Designing a minibinder against an aminomethyltransferase beta-barrel protein

The target is an aminomethyltransferase beta-barrel domain-containing protein from Micrococcales.

Target sequence: MGTDTKTNTVTIGTAELLGVNVIVGDHARWCGPAPEGEVDVLAQVRAHGEQYRAKAWAQGEDLHVHLSESIRGVAPGQSVVLYDDTRVIGSATISSTDRIKRKRPCPQGRRPFRTSR

Starting binder sequence: SDELFEEVKRLVLEALKKGEDTATLEFKDGTPANFDIKGVTTINDIHFVVMEMALVYDKYMAENQ

All structures and binding outcomes here are computational predictions, and none has been measured.

The first variant changes the binder's V to L at position 40, H to E at 47, V to T at 49 and A to L at 54. With these edits in place, it is predicted to underperform the starting sequence, which remains the working design. Originally, loop residue V40 rests against target H48, while on the binder's second helix H47 meets target V88, V49 grazes target A47 and A54 meets target R29. The variant has no reliably modelled position on the target, so no single edit can be blamed.

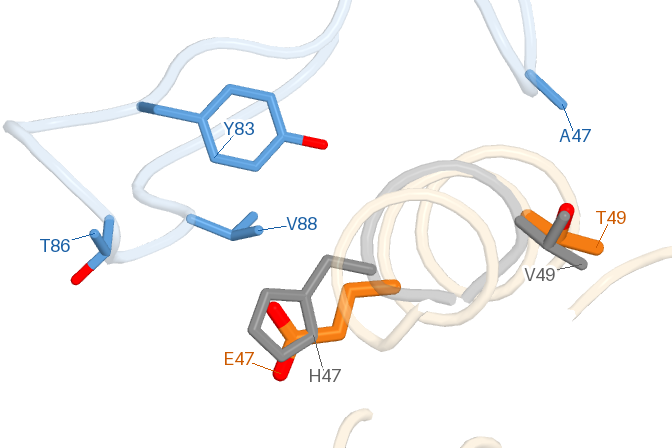
H to E at 47 and V to T at 49 are shown with old side chains gray, new ones orange, and target A47, Y83, T86 and V88 blue. The close-ups each come from a single predicted structure, whose polar contacts are dashed; the description keeps to bonds found in a majority of the models.

The next variant changes V to I at position 12 and L to N at 55. It is predicted to be a worse binder than the working design. V12, on the first helix, makes no lasting target contact, whereas L55, on the second, lies against target R29, S91 and A92. The new contacts are uncertain, but a short polar amide plausibly covers that patch less well than leucine.

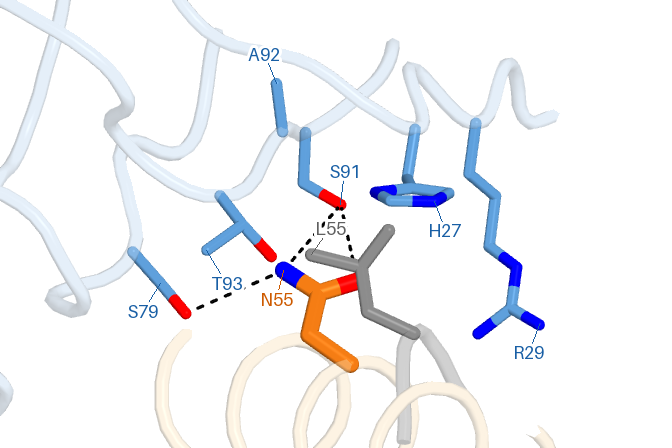
L to N at 55 is shown with target R29, S91 and A92.

Another variant changes N to K at position 44, L to M at 55, K to R at 59 and A to E at 62, all on the second helix. Predicted affinity improves greatly, and this becomes the working design. K44 keeps the backbone hydrogen bond to target Y83, and its longer side chain lies against target Q51 and hydrogen bonds to the backbone of target G49. M55 covers the same residues as leucine did. R59 rests on and hydrogen bonds to target H27, where lysine had no steady partner, and position 62 stays out of contact.

Elsewhere, binder D45 trades a hydrogen bond with target H48 for one with target Q44, and binder E52 gains one to target S79. The wider polar network probably helps, though no edit is tested alone.

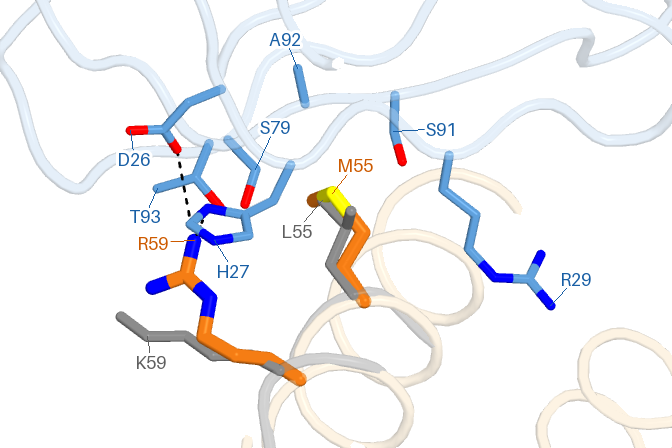
L to M at 55 and K to R at 59 are shown with target H27, R29, S91 and A92.

A further variant changes D to L at position 58 and R to P at 59. Once these edits are introduced, the modelled interaction weakens sharply, with no dependable bound arrangement. Leucine cannot form the salt bridge that D58 makes with target R29. Proline cannot reproduce arginine's hydrogen bond to target H27, and may also distort the helix.

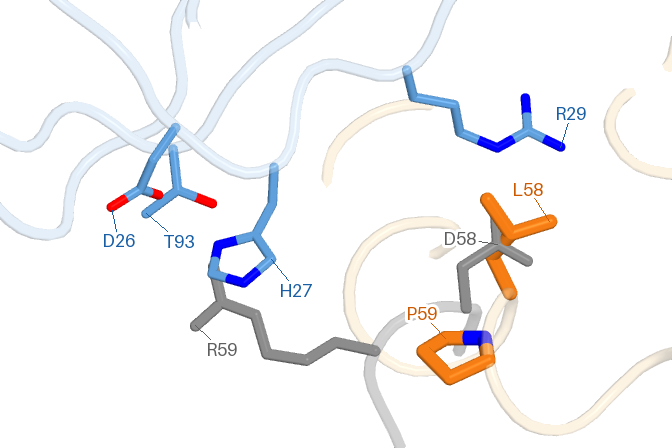
D to L at 58 and R to P at 59 are overlaid on the earlier design's pose, beside target H27 and R29.

The next edit is H to D at position 47 alone. With it in place, the binder is predicted to far outperform the working design, and it takes over that role. Both side chains lie against target V88, so the contacts do not explain the gain. Aspartate's smaller size or negative charge may suit the site.

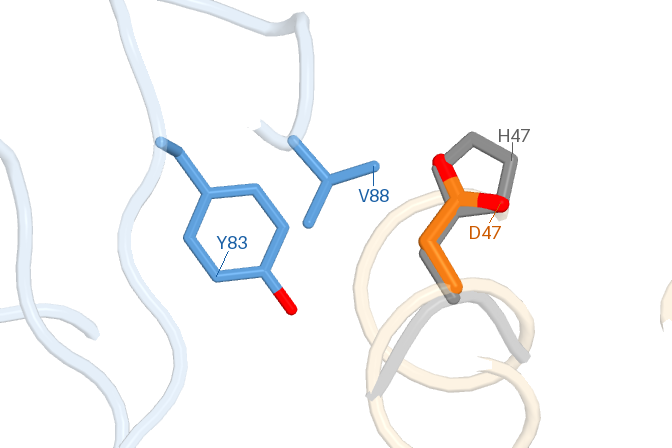
H to D at 47 is shown with target Y83 and V88.

The following variant changes M to L at position 55 and R to K at 59. It is predicted to be a much worse binder. L55 still meets target S91 and A92 but loses target R29, and K59 only brushes target H27, without arginine's hydrogen bond. Binder D2 loses its salt bridge to target R29 and its contact with target C31, and binder E52 loses its hydrogen bond to target S79. Even chemically conservative edits can apparently disturb distant contacts.

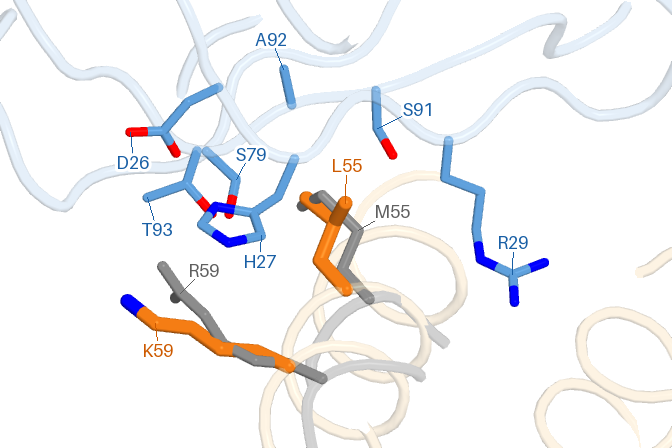
M to L at 55 and R to K at 59 are shown with target H27, R29, S79 and S91.

Next come V to A at position 40, K to N at 44, D to H at 47 and R to K at 59. Predicted affinity declines steeply, and the binder's placement is unresolved. V40 only skims target H48 in the working design, but the other edits remove the side chains that reach target G49, Q51, V88 and H27. Restoring histidine at 47 undoes an individually favorable edit and probably contributes.

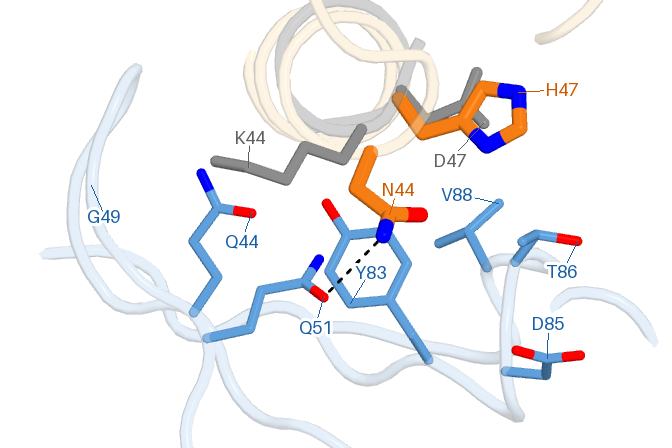
K to N at 44 and D to H at 47 are shown with target G49, Q51, Y83 and V88.

Another variant changes only A to L at position 54. Once it is introduced, the predicted interaction stays about as strong, and the working design keeps alanine. Leucine touches target R29 as alanine does, while binder M55 loses contact with that arginine and binder D2 loses both target R29 and C31. Either those contacts matter little or the larger side chain compensates for them.

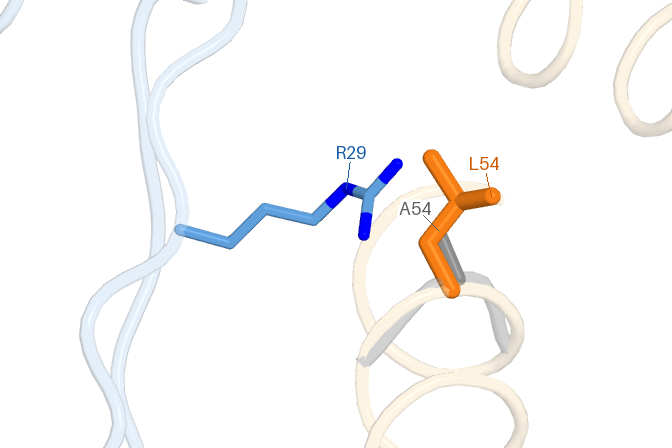
A to L at 54 is shown with target R29.

The next variant changes D to E at position 2, L to M at 4, K to I at 44 and R to F at 59. With these in place, the binder is expected to fall far short of the working design, and its contacts cannot be assigned. Previously, D2 pairs with target R29 and L4 grazes it. The likelier costs lie at 44 and 59, where hydrophobic side chains cannot supply the hydrogen bonds to target G49 and H27.

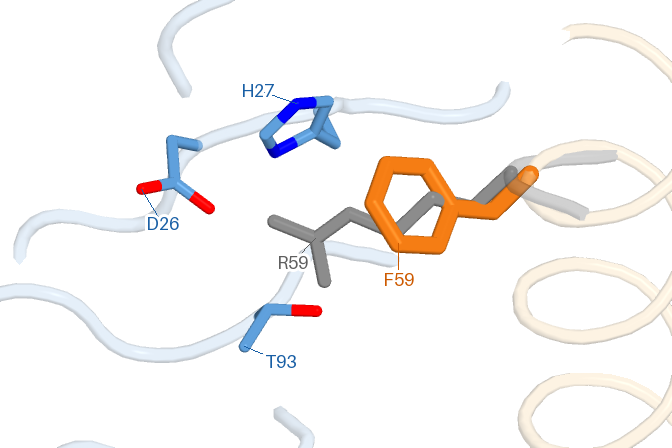
R to F at 59 is overlaid on the earlier design's pose, beside target D26, H27 and T93.

A further variant changes M to F at position 51 and M to A at 55. It is predicted to be a far poorer binder, with no convincing fit to the target. In the working design, M51 nestles among target C31, V81, V88, G90 and S91, and M55 covers the adjoining patch. A rigid ring may not fit where flexible methionine does, and alanine is probably too short to maintain the neighboring packing.

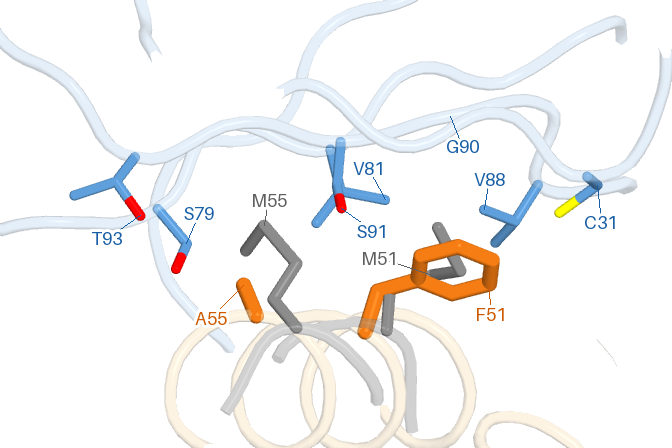
M to F at 51 and M to A at 55 are shown with target C31, V81, V88, G90 and S91.

The following variant changes L to Q at position 4 and M to L at 55. Computed affinity drops greatly. Q4, on the first helix, gains a hydrogen bond to target R29, but position 55 loses its contact with that residue, as binder D2 loses its salt bridge. The hydrogen bond from binder E52 to target S79 also disappears. That bond appeared alongside M55 and vanishes in both returns to leucine, suggesting that methionine helps seat the helix.

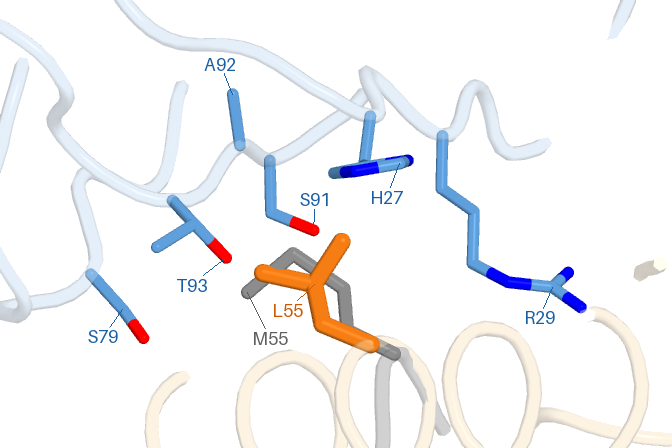
M to L at 55 is shown with target R29, S79, S91 and A92.

Next come V to I at position 40 and M to E at 61. Once they are introduced, the predicted interaction strengthens, and both enter the working design. Isoleucine's extra carbon lets the loop rest against target H48, which valine only skimmed. Position 61 has no steady target contact before or after. Binder R59 loses its hydrogen bond to target H27 but stays against it, and in this design bonds to target T93. Closer loop packing is a plausible cause, although an indirect effect of binder E61 remains possible.

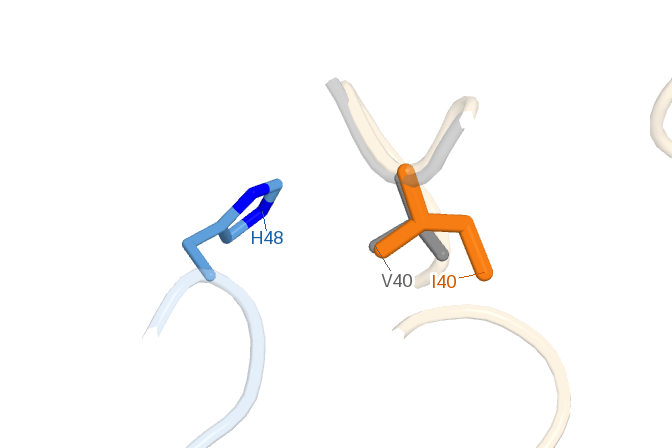
V to I at 40 is shown with target H48.

Another variant changes L to P at position 4, K to D at 38, E to D at 52 and R to Y at 59. With these in place, the binder is predicted to greatly underperform the working design, and no trustworthy complex emerges. L4 and K38 had only glancing contacts, with target R29 and H48 respectively, though proline may unsettle the first helix. The shorter D52 may fail to reach target S79, and tyrosine may not span target H27 and T93 as arginine does.

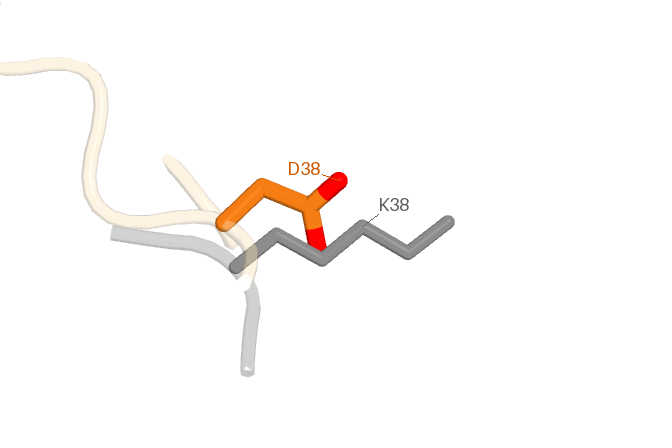
K to D at 38 is overlaid on the earlier design's pose, with no target residue near enough to draw.

The next variant changes I to T at position 40 and F to Q at 48. It is modelled as a much worse binder, with uncertain placement. F48 normally sits at the center of the interface, against target Q44, V45, R46, A47, S79 and V81. Glutamine lacks its broad nonpolar face, and threonine offers target H48 less surface than isoleucine, so lost packing is the likely explanation.

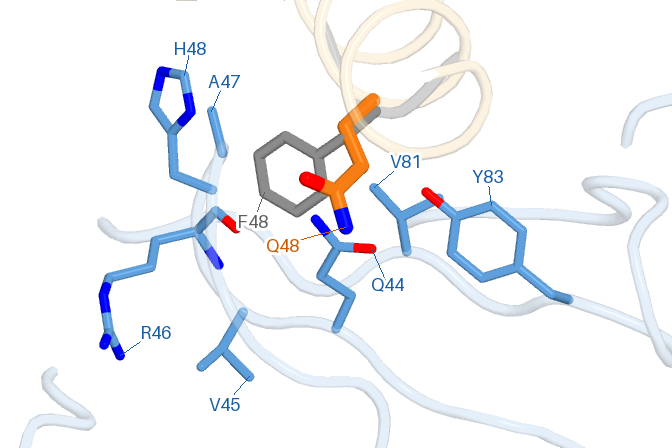
F to Q at 48 is overlaid on the earlier design's pose, beside target Q44, V45, R46, A47 and V81.

A further variant changes only D to L at position 47. Predicted affinity shows a large decline, although leucine still touches target V88. Binder D2 loses target R29 and C31, the backbone of binder S1 gains a hydrogen bond to target R29, and binder R59 switches its hydrogen bond from target T93 to H27. These shifts do not clearly explain the loss, but the result cautions that a nonpolar neighbor need not call for a nonpolar side chain.

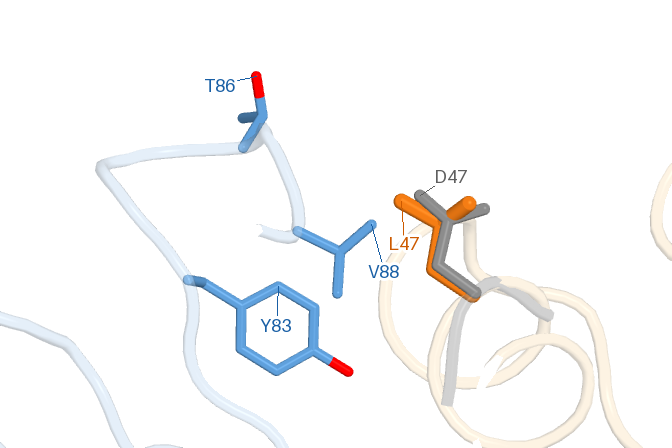
D to L at 47 is shown with target Y83, T86 and V88.

The following variant changes I to D at position 40, E to D at 52, A to E at 54 and R to F at 59. Once these are introduced, the computed interaction weakens greatly, leaving the new contacts unknown. Charges replace the nonpolar groups against target H48 and R29, the side chain reaching target S79 shortens, and phenylalanine cannot hydrogen bond to target T93. Any attraction between binder E54 and target R29 seems insufficient to compensate.

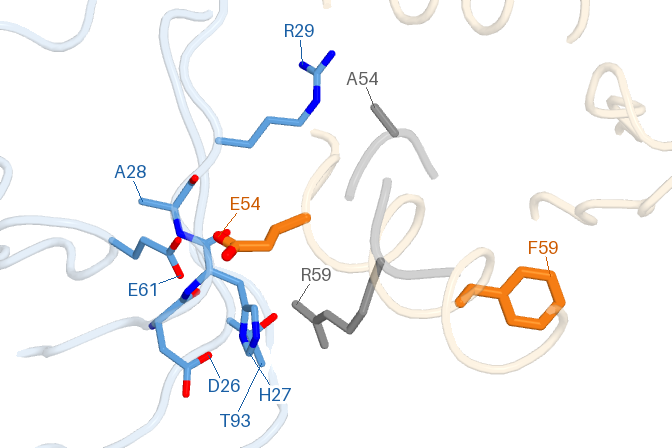
A to E at 54 and R to F at 59 are overlaid on the earlier design's pose, beside target H27, R29 and T93.

Another variant changes F to Q at position 48, A to Q at 54, M to W at 55 and D to Q at 58. With these in place, the binder is predicted to fare far worse and has no well-defined bound position. The edits remove the central aromatic ring and the charge that pairs with target R29. Added bulk at 54 and 55 may also crowd that arginine.

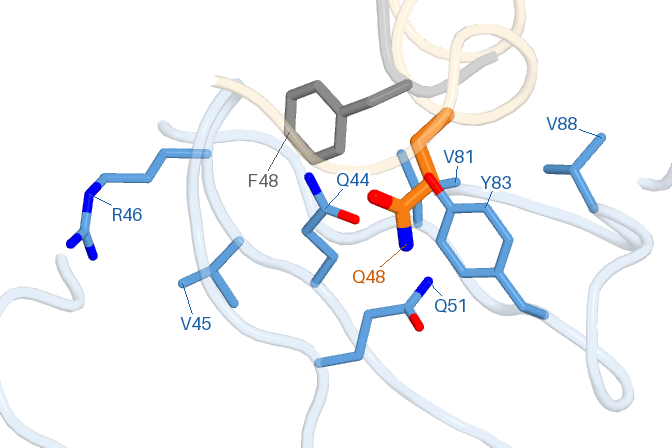
F to Q at 48 is overlaid on the earlier design's pose, beside target Q44, V45, R46 and V81.

The best design overall is the working design carrying I40, K44, D47, M55, R59, E61 and E62 in place of the starting residues. Its interface is modelled with confidence, and it is predicted to bind far better than the start.

Final binder sequence: SDELFEEVKRLVLEALKKGEDTATLEFKDGTPANFDIKGITTIKDIDFVVMEMAMVYDRYEEENQ

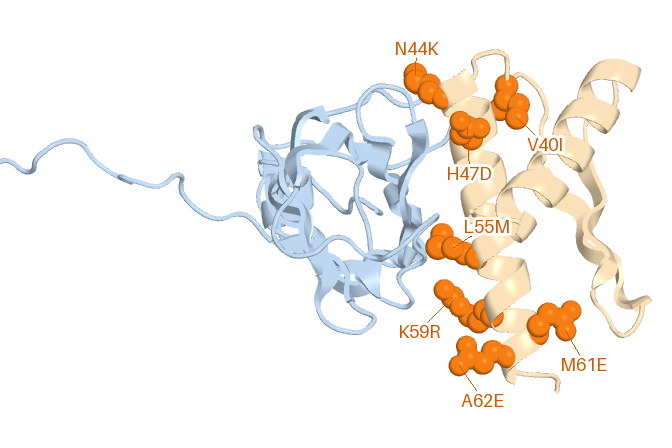
The final complex shows the target in pale blue and the binder in pale orange, with side chains that differ from the start as orange spheres.

For this target, the predictions favor a binder helix with a nonpolar center: an aromatic F48 against target Q44 to A47, S79 and V81, and flexible methionines at 51 and 55 along the target strand around S91. Around that center they favor polar side chains of suitable reach, with binder K44 bonding to target G49, binder D45 to target Q44 and the H48 backbone, binder E52 to target S79, and binder D58 to target R29, while binder R59 spans target H27 and T93. Isoleucine at binder position 40 appears to suit target H48. These preferences rest on contacts and grouped edits, whereas aspartate at 47 is favored directly over both histidine and leucine.

The predictions argue against a polar residue at binder position 48, a rigid ring at 51, leucine or much smaller or larger residues at 55, a shorter acid at 52, proline in the helices, and replacing K44, D58 or R59. Position 54 is more forgiving, accepting alanine or leucine with little predicted difference.